# Stepwise changes to an antibody Fv against a MIP18 family-like protein

The target is a MIP18 family-like domain-containing protein from unclassified Candidatus Bathyarchaeota: MITNVKEEETGVLKVEFVPSSPFCPIAFKLATDIKNAAMKVAGVKKALIYCRGHTMEQQINDMTNKEAQ

The starting Fv, numbered sequentially along its heavy (H:) and light (L:) chains, is: VH: QVQLVESGGGVVQPGRSLRLSCAASGFTSSNVVMHWVRQAPGKGLEWVALISHKSDIKYYSDSVKGRFTISRDNSKNTLYLQLKSLRPDDTAVYYCVGYELLPGGGAILHWGQGTLVTVSS VL: DIQMTQSPSSLSASIGDRVTITCRASRHIYDVLNWYQHKPGRAPKLLIYEADKLEAGVPSRFSGSGSGTDFTFTISSLQPEDFATYYCQQELSEPWAFGGGTKVDIK

All structures and binding outcomes here are predictions, with no measured affinities behind them.

Step 1. H:P103->I replaces a proline in CDR-H3 that only grazes F28 and M56 (residues without a prefix are the target's). The change is predicted to boost binding, and this variant becomes the incumbent, the best design so far and the base for the next step. Isoleucine rests against M56, probably because its branched hydrocarbon reaches the flexible, nonpolar methionine better than the compact proline ring does.

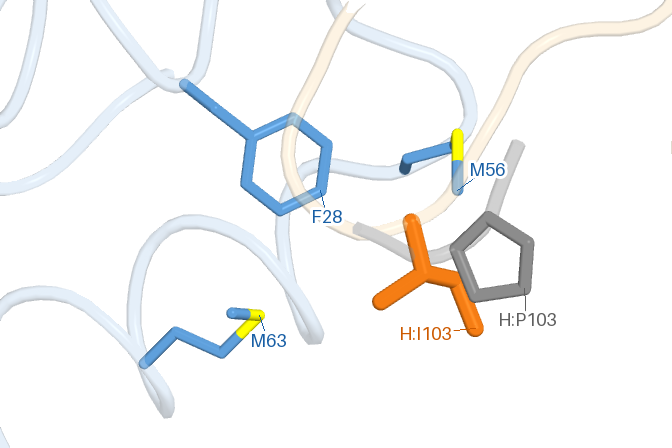
H:P103->I near F28, M56 and M63, with the old side chain gray, the new one orange and target residues blue. Throughout, dashed lines are the polar contacts of just the one model drawn; a bond that most other predictions lack is treated as absent in the text.

Step 2. H:G105->T adds a side chain where CDR-H3 brushes P25 and F28. By the model, this variant is less likely to bind than the incumbent. Threonine hardly reaches P25, and the backbone hydrogen bond between neighboring H:G106 and P25 disappears. H:I103 gains contacts with F28, Q59 and I60, which suggests that the loop shifts and gives up an anchor worth more than the added packing.

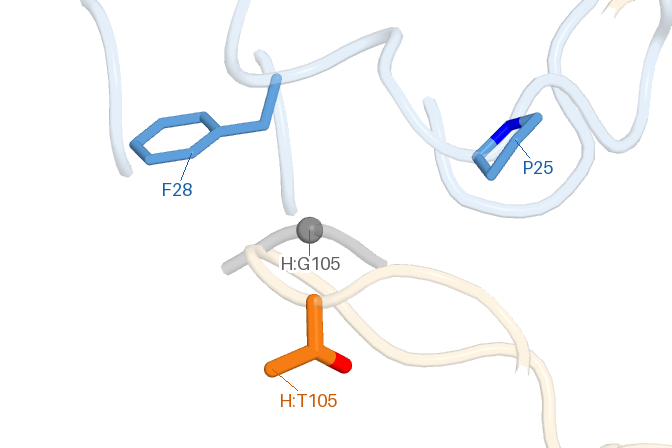
H:G105->T beside P25 and F28.

Step 3. H:L101->Y alters a CDR-H3 leucine that lies against both F23 and M56. Predicted binding diminishes sharply, so the leucine stays. Tyrosine keeps both contacts, adds T55 and forms a hydrogen bond to the F23 backbone, while H:I103 loses its hold on M56. The larger ring may crowd its neighbor away, though the contacts alone do not explain so large a drop.

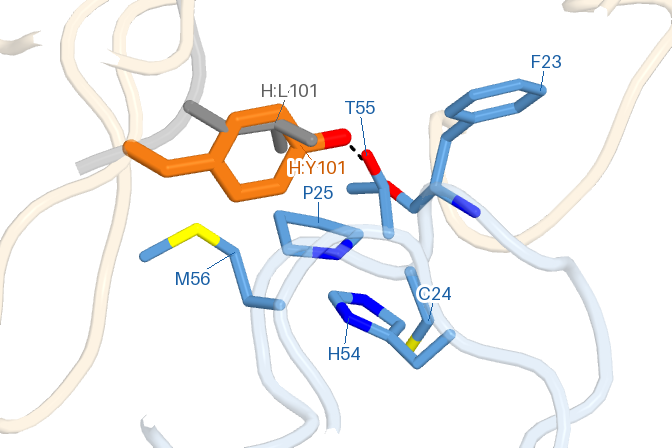
H:L101->Y among F23, P25, T55 and M56.

Step 4. H:Y99->R, H:I103->D and L:S93->N come together. The tyrosine skims F23 and P25, the isoleucine sits on M56, and the serine, in CDR-L3, meets S20. The set is predicted to diminish binding and is dropped. L:N93 still meets S20, but H:R99 and H:D103 make only glancing contacts. The H:G106 bond to P25 and the L:L92 contact with I26 also go, despite some new packing elsewhere. Two charges beside a largely nonpolar surface are a plausible cost, but the changes cannot be separated.

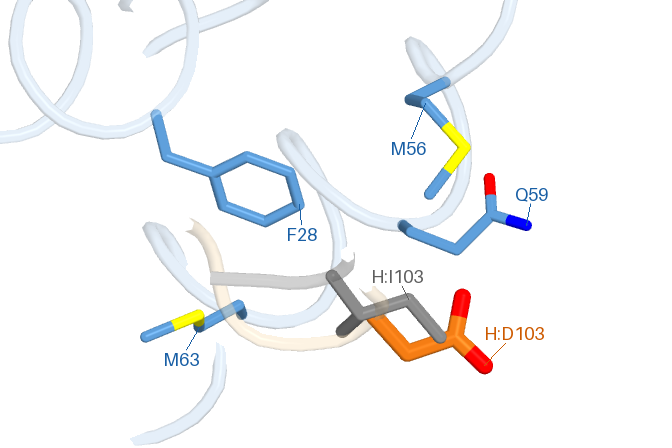
H:I103->D near F28, M56, Q59 and M63.

Step 5. H:I57->E changes a CDR-H2 residue lying across P22 and F23, and H:G106->M changes the glycine whose backbone bonds to P25. The model rates the pair less likely to bind, and the incumbent stands. Glutamate retains F23 but loses P22, while methionine forfeits the hydrogen bond and scarcely meets P25. Either could matter: a carboxylate is a poor partner for nonpolar rings, and the bond may need a backbone shape that glycine adopts most easily.

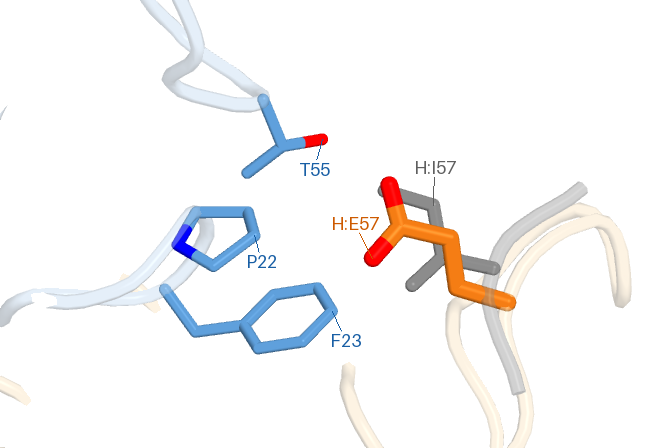
H:I57->E next to P22, F23 and T55.

Step 6. This step combines H:N31->V, H:Y99->N and L:E94->M. In the incumbent, the CDR-H1 asparagine lightly touches T55 and M56, the tyrosine lightly touches F23 and P25, and the CDR-L3 glutamate forms a hydrogen bond with S21. By the model, the variant is far less likely to bind, and it is discarded. It cannot be placed reliably on the target, so there are no new contacts to read. Methionine is ill suited to replace the bond to S21, which is one possible cause among three.

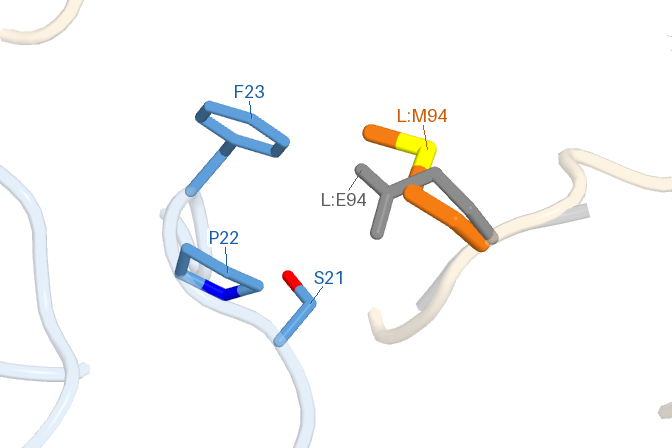
L:E94->M with S21, P22 and F23.

Step 7. H:V33->F in CDR-H1 and H:L101->V both alter residues in contact with F23; the leucine also reaches M56. Together they are predicted to diminish binding greatly, and neither is kept. Again no trustworthy bound arrangement emerges. Enlarging one wall of the pocket around F23 while shortening another may spoil its shape, even though both replacements are nonpolar.

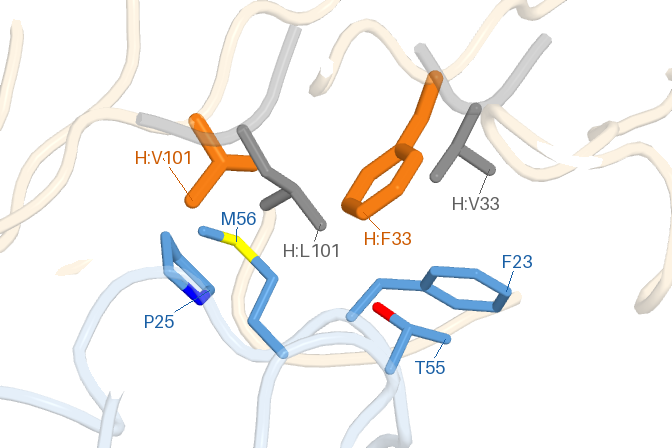
H:L101->V and H:V33->F with F23, P25, T55 and M56.

Step 8. The changes are H:N31->S, H:A107->V and L:L92->F. The asparagine grazes T55 and M56, the CDR-H3 alanine grazes P25, and the CDR-L3 leucine leans on I26 while making a backbone hydrogen bond with S20. The incumbent holds, as the variant is less likely to bind by the model. H:S31 now meets M56, H:V107 meets P25, and H:Y99 bonds to the F23 backbone. L:F92 keeps the bond to S20 but packs there instead of on I26. Losing I26 may outweigh the gains, although the contacts give no clear verdict.

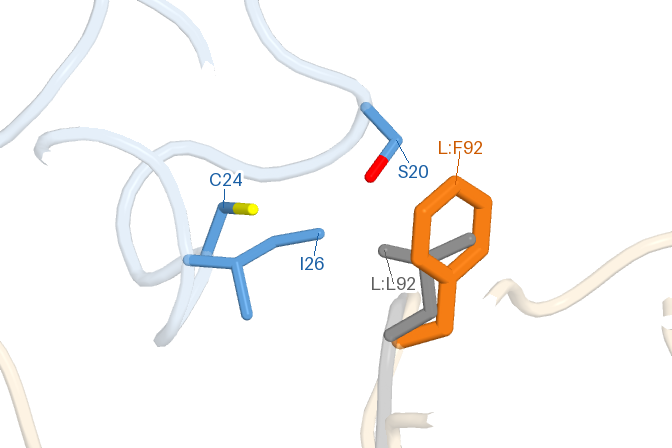
L:L92->F near S20, C24 and I26.

Step 9. H:L102->I swaps isomers at a CDR-H3 position in only faint contact with F28 and M56. Predicted binding is essentially unchanged, and the incumbent keeps its leucine. Isoleucine makes the same marginal contacts, so the branching probably matters little this far from the target.

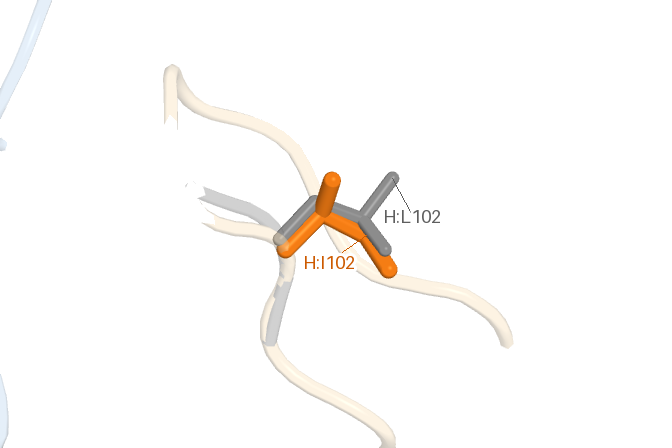
H:L102->I, with no target residue close enough to be drawn.

Step 10. H:G105->D is paired with L:E91->D. The glycine brushes P25 and F28, and the CDR-L3 glutamate rests on P25. This pair is predicted to boost binding and becomes the incumbent. H:D105 nestles against P25, I26 and F28 and forms hydrogen bonds with the backbone of A27, F28 and K29. These residues begin a helix, whose first turn has free NH groups that a short carboxylate can cap, as the threonine of step 2 did not. Meanwhile L:D91 draws back from P25, L:L92 loses its bond to S20, and H:N31 settles on M56. The cap is the likeliest source of the gain, though neither change is tested alone.

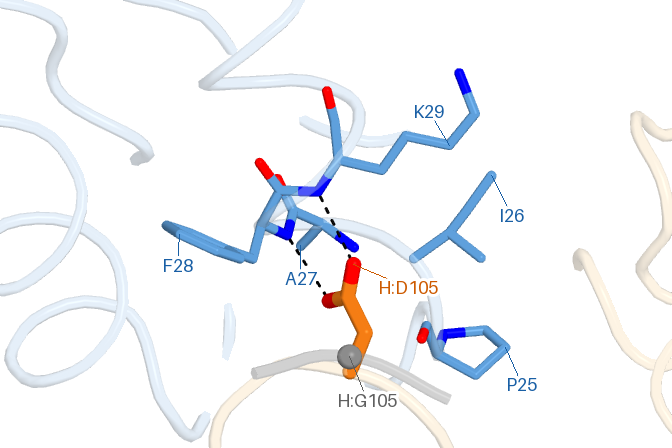
H:G105->D with P25, I26, A27, F28 and K29.

Step 11. H:N31->L replaces the asparagine that now lies on M56. The model finds the variant far less likely to bind, and it is set aside. No dependable complex is predicted, so contacts cannot explain the result. Leucine might seem a natural partner for methionine, yet this single change suggests that the position takes nonpolar bulk poorly, in keeping with the valine in step 6.

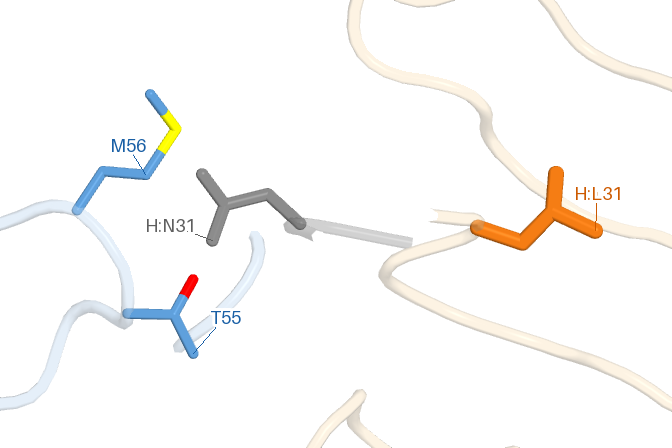
H:N31->L laid onto the earlier design's pose, near T55 and M56.

Step 12. H:N31->R and L:L92->E replace residues touching M56 and I26, respectively. Binding is predicted to diminish, leaving the incumbent in place. Arginine finds no lasting partner. Glutamate bonds to S20 through both backbone and side chain but gives up I26. As in step 8, attention to S20 may not repay the loss of that nonpolar contact, although both variants also change H:N31.

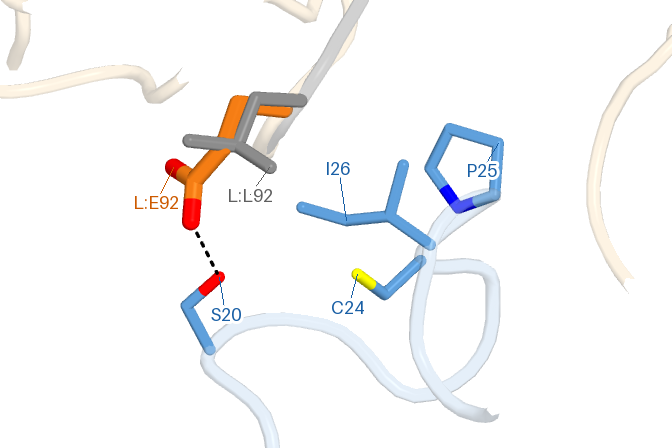
L:L92->E with S20, C24, P25 and I26.

Step 13. H:N31->G removes the side chain on M56, while H:G104->L adds one where CDR-H3 just reaches F28 and M63. The variant is about as likely to bind as the incumbent, by the model, and is not adopted. H:G31 has no steady contact, whereas H:L104 lies against F28 and M63, and H:L101 picks up P25. A loss and a gain may cancel, or both changes may matter little.

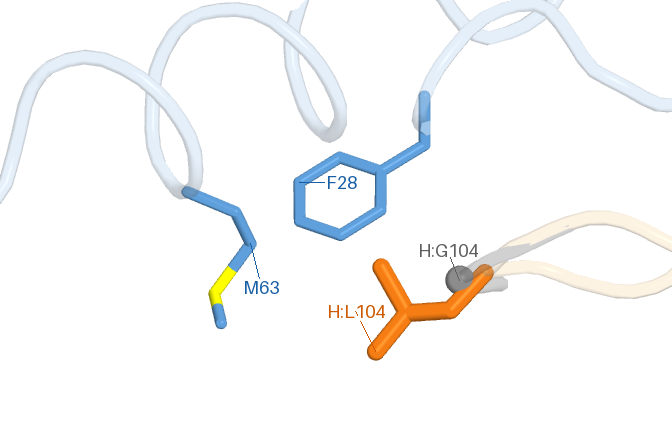
H:G104->L beside F28 and M63.

Step 14. H:L101->D, H:G106->S and L:L92->V alter the leucine on F23 and M56, the glycine bonded to P25 and the leucine on I26. The combination is predicted to diminish binding severely and is rejected. The model finds no convincing way to dock it. Burying a charge between F23 and M56 is probably costly, but three contact points change at once and none can be singled out.

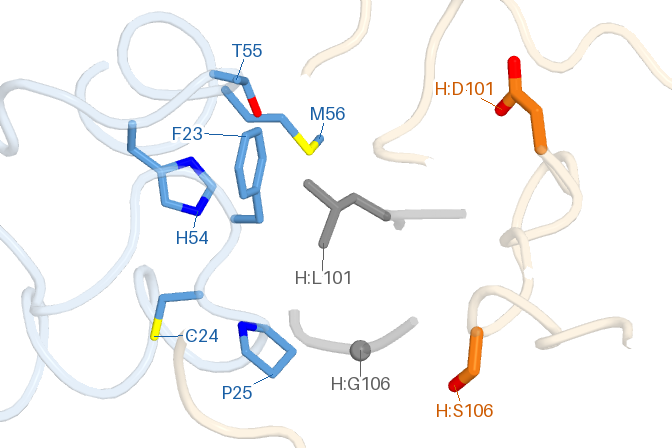
H:L101->D and H:G106->S laid onto the earlier design's pose, with F23, P25, T55 and M56.

Step 15. H:L50->V and H:K58->I in CDR-H2 accompany L:S93->E. The leucine touches F23, the lysine has no steady target contact, and the serine now only skims S20 and S21. By the model, the result is more likely to bind, and all three changes enter the incumbent. H:V50 keeps F23, and H:I58 stays clear of the target. L:E93 lies against S20 and forms a hydrogen bond with it, while L:E94 gains contact with F23. A longer side chain accepting a bond from serine is a plausible reason, and it leaves L:L92 on I26, but the credit cannot be divided.

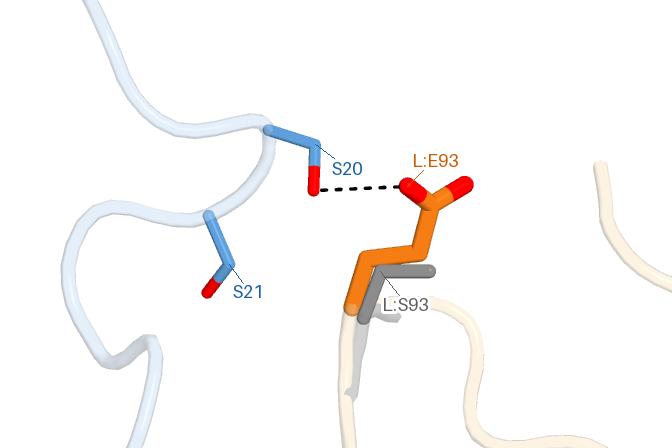
L:S93->E next to S20 and S21.

Step 16. H:L101->Y returns, this time with H:D105->L. The leucine touches F23 and M56, and the aspartate caps the helix at A27 to K29. Predicted binding diminishes, so the incumbent remains. Tyrosine again bonds to the F23 backbone and contacts F23 and M56, along with H54. H:L105 loses steady contact with the target, the H:G106 bond to P25 goes, and L:E93 no longer packs against S20. A leucine side chain cannot accept hydrogen bonds, so the lost cap probably contributes, though the tyrosine was also unfavorable alone in step 3.

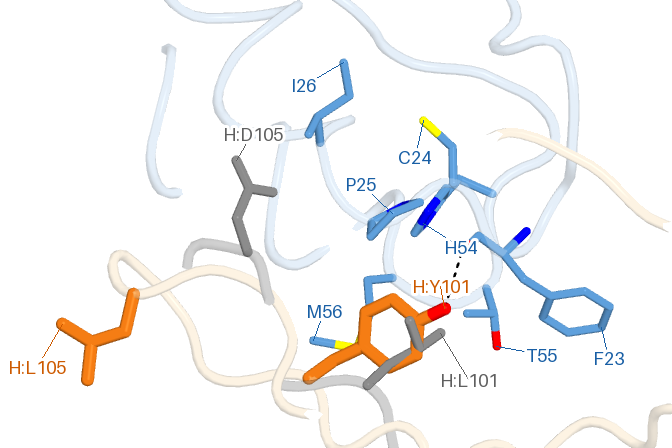
H:L101->Y and H:D105->L with F23, P25, I26 and M56.

The best design overall is the incumbent from step 15, which carries H:L50->V, H:K58->I, H:P103->I, H:G105->D, L:E91->D and L:S93->E. Its interface is modelled with confidence, and it is predicted to be far more likely to bind than the starting Fv.

Its sequence is: VH: QVQLVESGGGVVQPGRSLRLSCAASGFTSSNVVMHWVRQAPGKGLEWVAVISHKSDIIYYSDSVKGRFTISRDNSKNTLYLQLKSLRPDDTAVYYCVGYELLIGDGAILHWGQGTLVTVSS VL: DIQMTQSPSSLSASIGDRVTITCRASRHIYDVLNWYQHKPGRAPKLLIYEADKLEAGVPSRFSGSGSGTDFTFTISSLQPEDFATYYCQQDLEEPWAFGGGTKVDIK

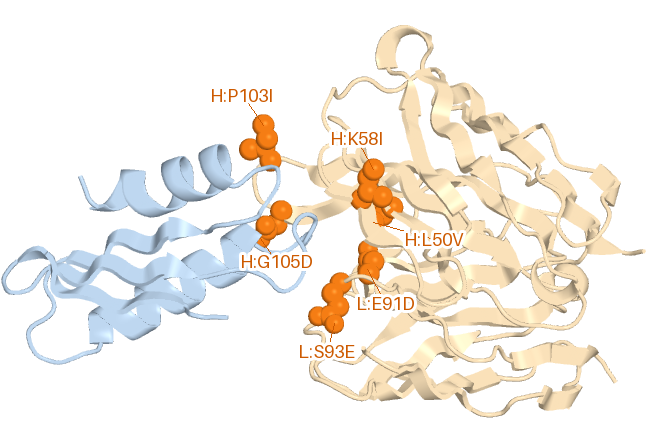
The whole final complex, with the target pale blue, the binder pale orange and the side chains that differ from the start as orange spheres.

Against this target, the predictions favor a close, mostly nonpolar fit around the loop from P22 to I26. H:V33, H:V50, H:S52, H:I57 and H:L101 surround F23, H:I57 and H:Y59 cover P22, and L:Y30, L:V32 and L:L92 hold I26. Medium aliphatic side chains suit the methionines, with H:L101 on M56 and H:I103 on M56 and M63.

The favored polar contacts are specific: an aspartate at H:105 capping the A27 to K29 backbone, a glycine at H:106 bonding to P25, and glutamates at L:93 and L:94 for S20 and S21. Several of these preferences rest on combined changes and are correspondingly less certain.

The predictions argue against tyrosine at H:101, leucine at H:31 and threonine at H:105, each tested alone. More tentatively, they disfavor charges on the nonpolar patches, extra bulk at H:33, and changes that cost the H:G106 bond or the L:L92 contact with I26, even when new contacts appear elsewhere.